User: The target is a Nudix hydrolase domain-containing protein from Bacteroidota: MDKTAPINSTEYMNHISIDCVIFGFSNNELKVLLLHLKYSKEYSLPGGFLKYDETLEQAAQRIVKERTGLDNLFLKQFKVFSDPERSKSNKALLDADMAGTDHDKSFFDKRFISVGFYALVDFRKVKPTPDLFSDHCDWVSLNTDVSMLLDHKQIIEKAISTLRLQLSQQPIGLKLLPRKFTMPELQKLYETILGRDLDRRNFQRKMLNYNILDKLKERKTGGAHKSPYLYSFNMERYQKALEDGLSGIW

The starting design is a 64-residue minibinder: SKEKARRLIRLALKQFPSDFWGNMILQNAYRDNVPYEHVKKFLREFGKIAGREEVEAAIAEAES

The two are predicted to dock like this:
Amino acid sequence: MDKTAPINSTEYMNHISIDCVIFGFSNNELKVLLLHLKYSKEYSLPGGFLKYDETLEQAAQRIVKERTGLDNLFLKQFKVFSDPERSKSNKALLDADMAGTDHDKSFFDKRFISVGFYALVDFRKVKPTPDLFSDHCDWVSLNTDVSMLLDHKQIIEKAISTLRLQLSQQPIGLKLLPRKFTMPELQKLYETILGRDLDRRNFQRKMLNYNILDKLKERKTGGAHKSPYLYSFNMERYQKALEDGLSGIW
Amino acid sequence: SKEKARRLIRLALKQFPSDFWGNMILQNAYRDNVPYEHVKKFLREFGKIAGREEVEAAIAEAES
């Protein structure tokens, strides 16, 4: 039987894949959106391949939509993963039983690099859905150790370290917190990402010095003995800080 | 039976040799001895996006 052209060779670039790390923040935990693969013990990142008529950014949006149903995310490219061994094939598992089948060198037998993207989403405003190839789509805490496809565990680890480095250079929290929040809530987000506690007074001083917050007259209602003030991000100054950067080390 | 499931998987791999996700799921099913009816159900859903006639032909051949 002659298979003159595989579908993937006419639509997709060889050797280039994309994997997306989608972060959410819920119950004081940082979580990553993972797919539980059918007939496997492994989870995977939402991933896929680059079409000839797309940019990497367009491909990342399409892949996230196809694999999870999410769209309009702010996906940021952060690293290319190029270990020669990262994309090992399962075909050796089938070789003895598949002898005599019409099995050509396939798209997935090739070496692939992966372009890593990450996004931050408001956990409350999204409802991911699995695709055909997954049993379910789960928000998995970073504190949970699960079996991962390929090098996806290393991709997540690099995304976390990239996010940690960004905390000293760019504001964060707009996509991860409600519109109105308290200073302790913002501090807990930073502490969760960093994986360590921060001094309360020093955190507040640095955060106020960035001049990206508006202090609201409102206090958090229905609270305990002490009712902290609410804050919101000032959108103009937040956007300027994204462009110009912040100073200081956490 | 186990051999019937494996035959269906081989027929499907022959129809879709370069579909990365379909191949990954079928190889997982082969490795884990997934029952025939589960493979058939997956292939019918997969056929909706990849090729309904090819999937049904593979099923018909596996059942003949």

Where do they meet?

Advisor: The binder's second helix lies against target residues including Tyr39, Phe49, Leu94, Phe108 and Leu149. Its first helix touches target Met98, and its third covers target Leu132 and Phe133. All structures and binding effects here are computed predictions, not experimental findings.

User: Call the best design so far the baseline. Binder Met24 touches target Leu149, and binder Phe42 meets target Leu132 and Phe133. How does M24S with F42Y stack up against the baseline?

Advisor: Behind it, by prediction, with no reliable pose. Both edits add polarity at hydrophobic contacts, which may be costly, but their effects cannot be separated.

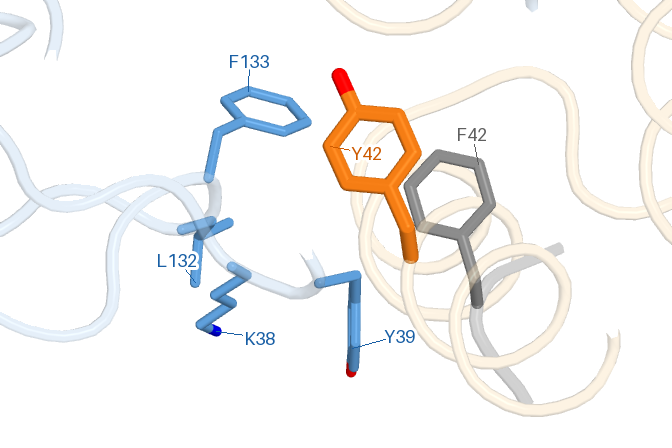
F42Y near target Tyr39, Leu132 and Phe133, with the old side chain gray, the new one orange and target residues blue. Only one of the repeated predictions is pictured each time, with dashes for its possible hydrogen bonds; the description keeps to bonds found in a majority of the models.

User: Binder Lys14 grazes target Asp102, and binder Arg31 rests on target Leu93. Might K14D with R31E bind more poorly?

Advisor: Yes, far poorer binding is expected, and the pose is uncertain. Two charge reversals may bring repulsion from nearby acidic target residues.

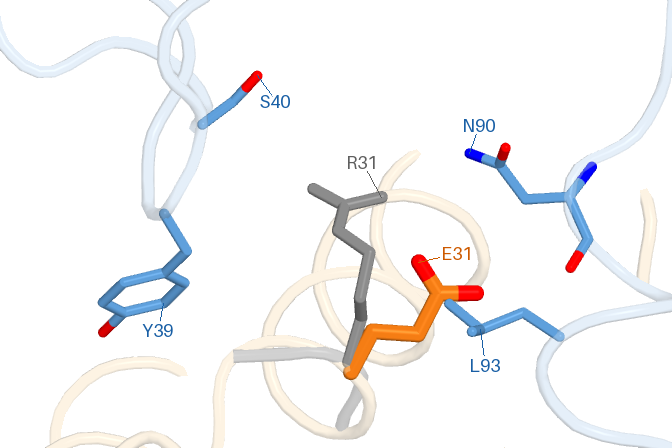
R31E overlaid on the baseline pose, near target Tyr39, Ser40 and Leu93.

User: Binder loop residue Ser18 brushes target Pro6, Ile7 and Phe107. Would S18L disrupt binding?

Advisor: Yes, predicted binding weakens. No dependable pose emerges, though this loop position may suit a smaller, polar residue.

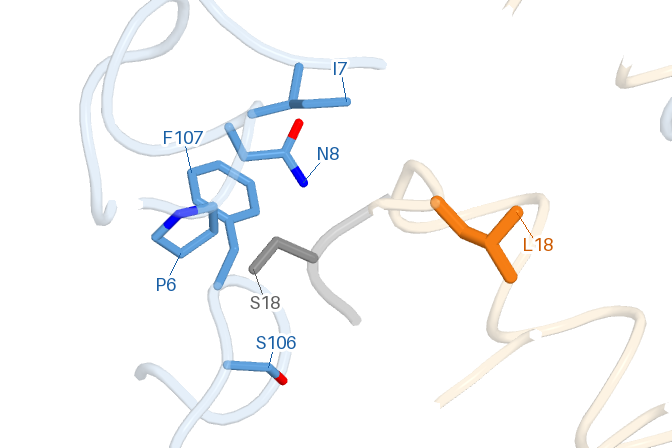
S18L overlaid on the baseline pose, near target Pro6, Ile7 and Phe107.

User: How does M24L, at the contact with target Leu149, compare with the baseline?

Advisor: It is predicted to come out ahead and becomes the baseline. Binder Leu24 keeps that contact, binder Trp21 joins it, and binder Arg31 hydrogen-bonds to target Tyr39's backbone. Leucine is hydrophobic but less flexible than methionine, so it may seat the helix better.

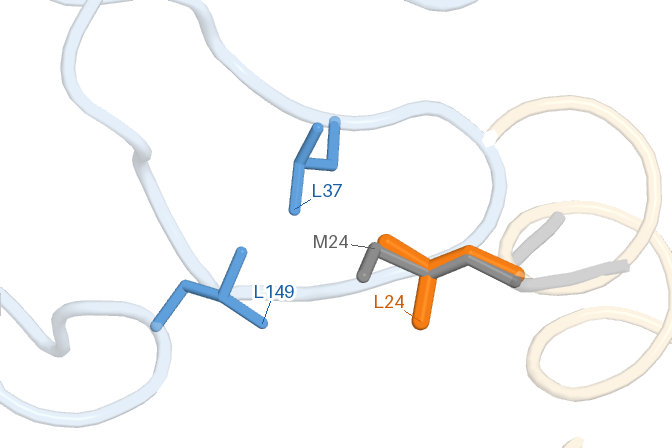
M24L beside target Leu37 and Leu149.

User: Binder Gln27, on the second helix, leans on target Leu94. Might Q27R weaken binding?

Advisor: No, binding is expected to improve, and the edit is carried forward. Binder Arg27 lies against target Leu93 and Phe108 and forms a salt bridge with target Asp109. Binder Leu24 also reaches Phe108, and binder Pro17's backbone hydrogen-bonds to target Ser106. Arginine probably suits a hydrophobic patch with an acidic rim, offering a long stem and a positive tip.

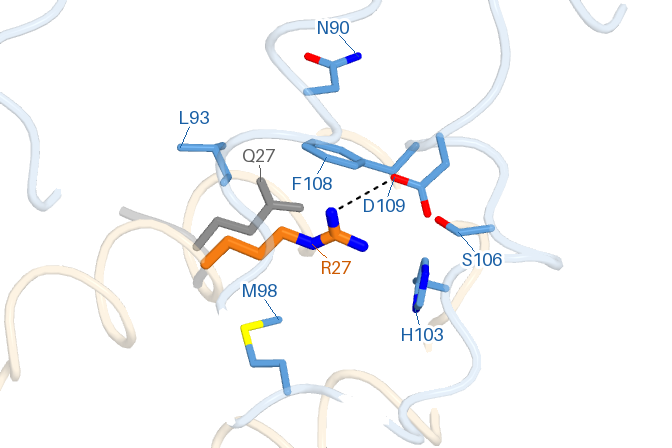
Q27R among target Leu93, Phe108 and Asp109.

User: Binder Phe20 nestles among target Phe49, Phe107 and Phe108, while binder Ala50 has no lasting contact. Would F20S with A50L disrupt binding?

Advisor: Yes, severely in the model. Binder Ser20 only skims target Phe108, binder Leu50 finds no steady partner, and the pose shifts, taking binder Trp21 and Leu24 off target Leu149. Lost aromatic packing may contribute, though this candidate does not isolate it.

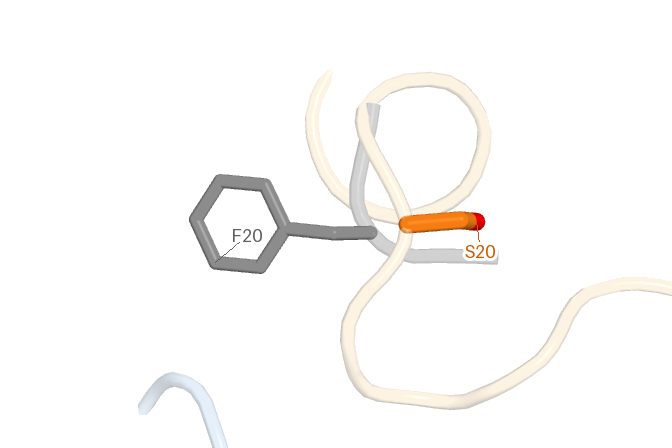
F20S with the old binder overlaid on the new pose and no target residue close enough to draw.

User: Binder Trp21 contacts target Gly47, Arg67, Phe133 and Leu149, and binder Ala29 touches target Tyr39. Where does W21Y with A29M stand?

Advisor: Behind the baseline in predicted binding. Binder Tyr21 hydrogen-bonds to target Arg67 and the Gly47 backbone but loses Leu149. Binder Met29 stays on target Tyr39, while binder Asn28 loses its hydrogen bond to target Lys38. The new bonds may not repay those losses.

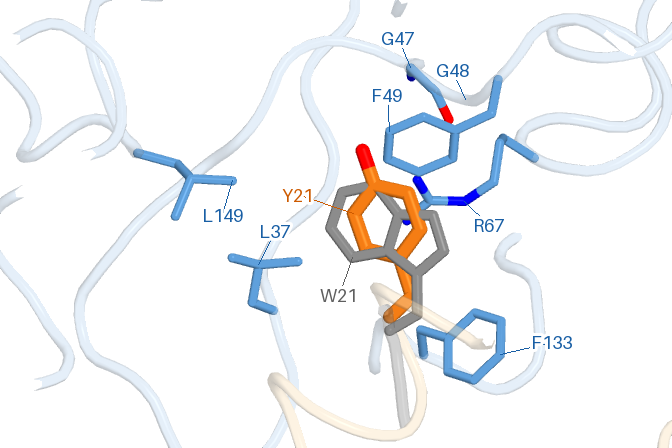
W21Y among target Gly47, Arg67, Phe133 and Leu149.

User: In the binder's first loop, Pro17's backbone hydrogen-bonds to target Ser106 and Phe107. Might P17N bind more poorly?

Advisor: Yes, much poorer binding is expected. Binder Asn17 loses both bonds and touches target Asp104 instead, perhaps reflecting an unfavorable loop shape.

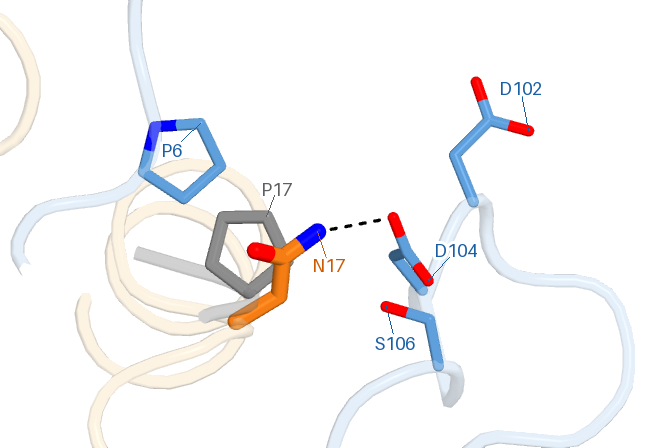
P17N near target Asp102, Asp104 and Ser106.

User: Binder Ile25 touches target Lys38, Tyr39 and Phe133. Binder Asn28 also touches Tyr39 and hydrogen-bonds to that lysine's backbone. Would I25T with N28F disrupt binding?

Advisor: No, predicted binding looks about the same, so the baseline stays. Binder Thr25 keeps only target Tyr39, while binder Phe28 trades the hydrogen bond for packing across target Leu37, Tyr39, Ser40 and Leu93. The ring's wider coverage may offset the losses.

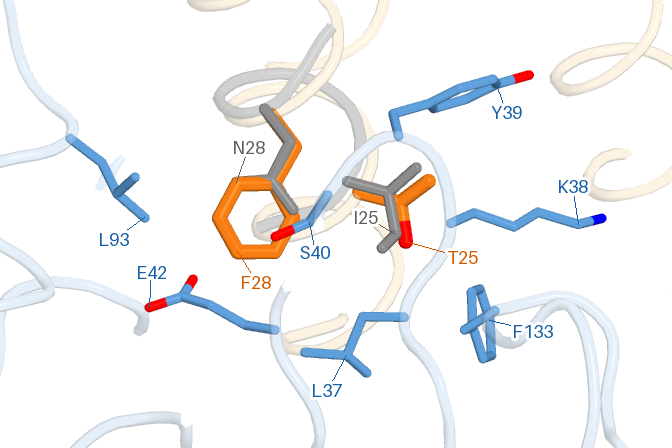
N28F and I25T near target Leu37, Lys38, Tyr39 and Leu93.

User: F20P replaces the binder ring lying among target Phe49, Phe107 and Phe108. How does this candidate compare with the baseline?

Advisor: It is predicted to fall far behind. Binder Pro20 still touches all three and adds target Tyr12, but binder Trp21 and Leu24 leave target Leu149, and the bond to target Ser106 is lost. Like serine, proline probably cannot fill the ring's space, and it may also alter the start of the helix.

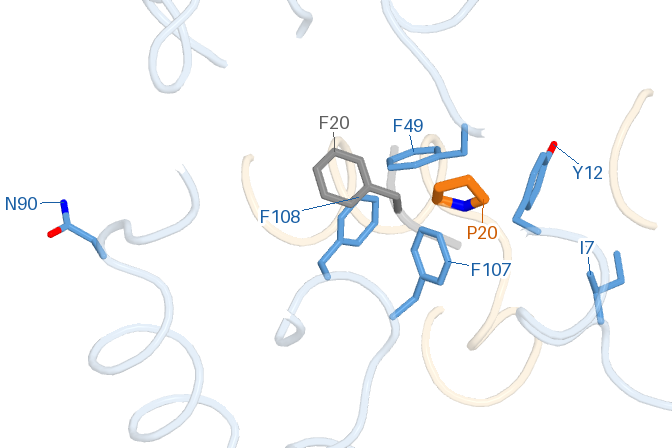
F20P among target Tyr12, Phe49, Phe107 and Phe108.

User: Might P17V, replacing the binder proline bonded to target Ser106 and Phe107, weaken binding?

Advisor: No, binding is expected to be similar, and the edit is not kept. Binder Val17 makes no stable contact, though binder Phe46 and Ala50 reach target Ile7. Losing those bonds therefore seems insufficient to explain P17N.

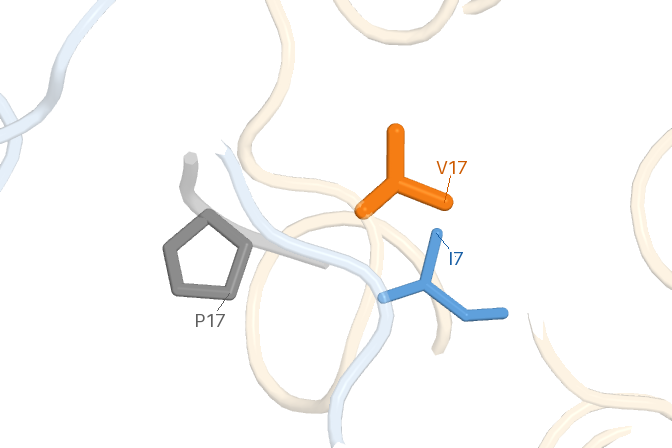
P17V near target Ile7, with the old binder overlaid on the new pose.

User: Binder loop residue Val34 rests on target Tyr39. Would V34E disrupt binding?

Advisor: Yes, a large loss is expected. Binder Glu34 still touches the tyrosine, so contacts alone do not explain it. Shielding a charge from water against that ring may be costly.

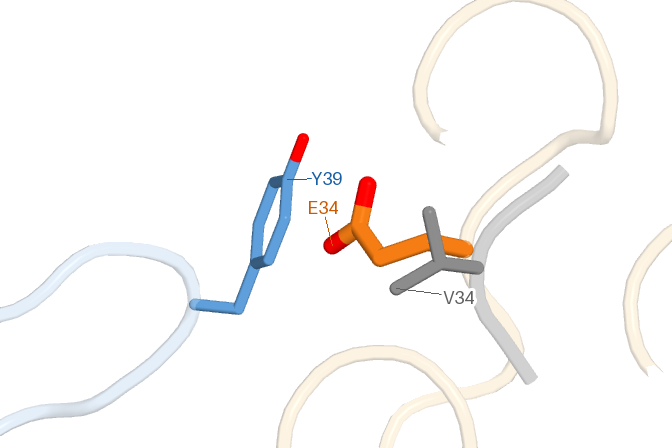
V34E beside target Tyr39.

User: Binder Ser18 now grazes target Ser9 and Phe107, and binder Asp32, on the second helix, just reaches target Tyr39. How does S18N with D32E stack up?

Advisor: Ahead of the baseline by prediction, and both edits are carried forward. Binder Asn18 rests on target Phe107 and hydrogen-bonds to its backbone. Binder Glu32 still only brushes target Tyr39, and binder Arg31 loses its bond there. The new amide plausibly anchors the loop, though neither edit is tested alone.

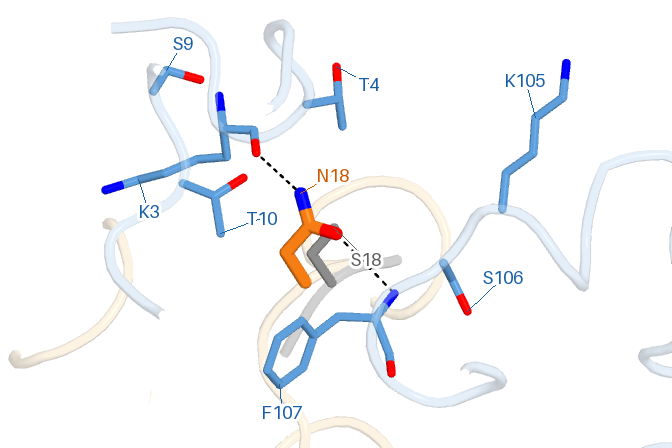
S18N near target Ser9, Ser106 and Phe107.

User: Binder Lys14 now has no regular partner, while binder Asn18 holds target Phe107. Might K14L with N18E bind more poorly?

Advisor: Yes, poorer binding is expected. Binder Leu14 skims target Asp102. Binder Glu18 touches target Ile7, Ser9 and Phe107 without the hydrogen bond, and binder Arg31 leaves target Leu93. Glutamate cannot donate a hydrogen bond as asparagine does, which may be part of the cost.

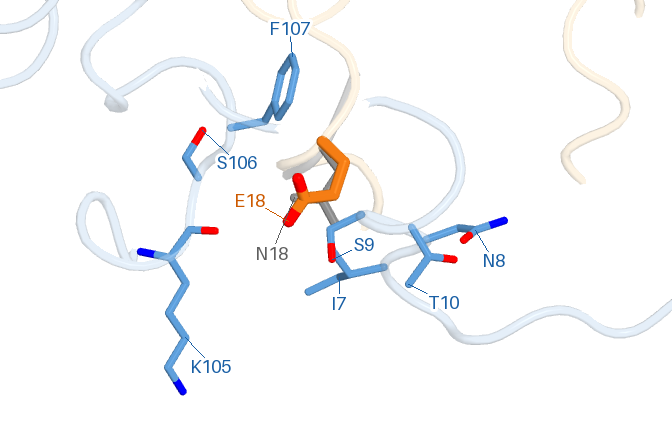
N18E near target Ile7, Ser9 and Phe107.

User: Binder Ala29, on the second helix, sits against target Tyr39. Would A29V disrupt binding?

Advisor: Yes, predicted binding drops sharply. Binder Val29 keeps that contact, but binder Asn18 loses target Phe107 and binder Trp21 loses target Gly47, while binder Asp19 and Trp21 reach target Ile7. A branched side chain may be too bulky here, nudging the helix out of place.

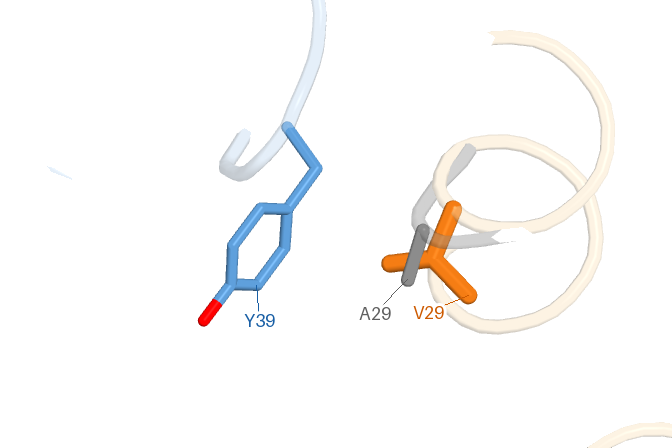
A29V beside target Tyr39.

User: Binder Trp21 meets target Gly47, Arg67, Phe133 and Leu149, and binder Asn28 engages target Lys38 and Tyr39. Where does W21Y with N28Q stand against the baseline?

Advisor: Behind it in the model. Binder Gln28 preserves the asparagine's contacts. Binder Tyr21 again hydrogen-bonds to target Gly47 and Arg67, this time adding Phe49, and again misses Leu149. Both tyrosine candidates suggest that tryptophan's larger ring matters, though each carries a second edit.

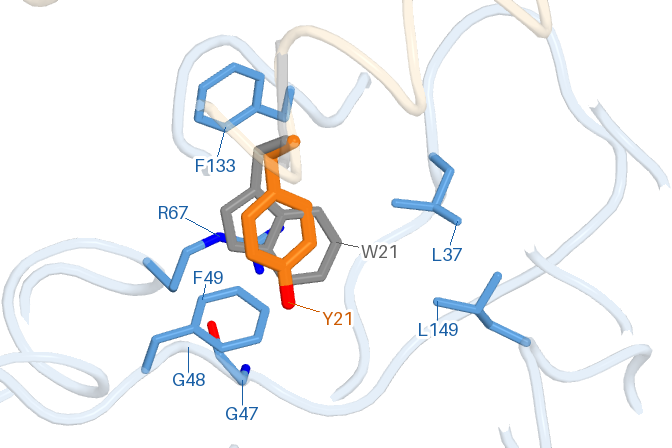
W21Y among target Gly47, Phe49, Arg67, Phe133 and Leu149.

User: Binder Tyr30 touches target Asp97 and Met98 and hydrogen-bonds to the aspartate, while binder Asn28 bonds to target Lys38's backbone and touches Tyr39. Might N28L with Y30V weaken binding?

Advisor: Yes, weaker binding is predicted. Binder Leu28 moves onto target Leu37, Ser40 and Leu93, and binder Val30 keeps only target Met98. Binder Arg31 gains a hydrogen bond to target Ser40 and a salt bridge with target Glu42, apparently too little to repay the lost bonds and packing.

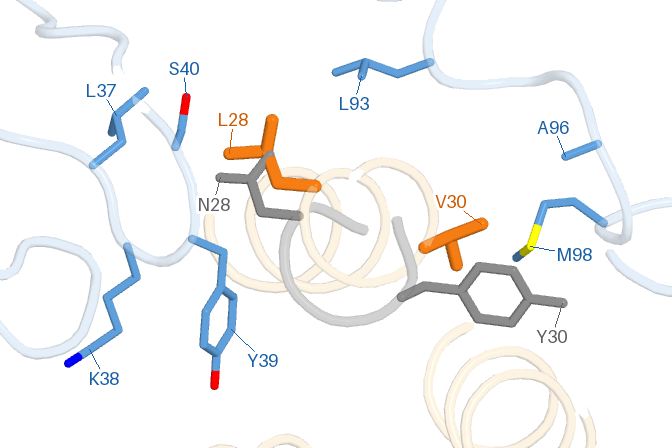
N28L and Y30V near target Leu37, Lys38, Ser40, Leu93 and Met98.

User: Which design ranks best overall?

Advisor: The one carrying S18N, M24L, Q27R and D32E, predicted to bind far better than the start, with a confidently modelled interface: SKEKARRLIRLALKQFPNDFWGNLILRNAYRENVPYEHVKKFLREFGKIAGREEVEAAIAEAES

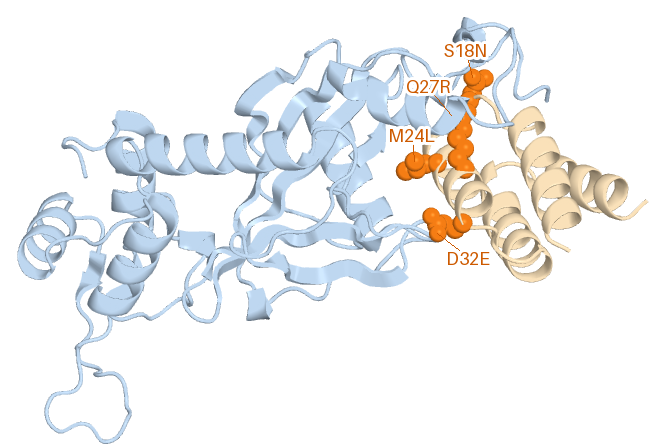
The final complex, with the target pale blue, the binder pale orange and the side chains from S18N, M24L, Q27R and D32E as orange spheres.

User: What does this target want from a binder?

Advisor: The predictions favor a hydrophobic face on the binder's second helix: Phe20 in the target's phenylalanine cluster, with binder Trp21 and Leu24 reaching target Leu149. Binder Phe42, Phe46 and Ile49 extend that surface over target Leu132 and Phe133. Against target Tyr39, they favor a small alanine at binder position 29 and a nonpolar valine at 34.

Around this core, the favored design has matched polar groups: binder Arg27 with target Asp109, binder Asn18 with target Phe107's backbone, and binder Tyr30 with target Asp97. Binder Pro17 tolerates valine, and positions 25 and 28 tolerate threonine and phenylalanine together.

The predictions disfavor removing the ring at binder position 20, valine at 29, glutamate at 34, asparagine at 17 and leucine at 18. Paired edits also argue, less directly, against shrinking binder Trp21 or Tyr30, adding polarity at 24 and 42, and placing acids at 14, 18 and 31.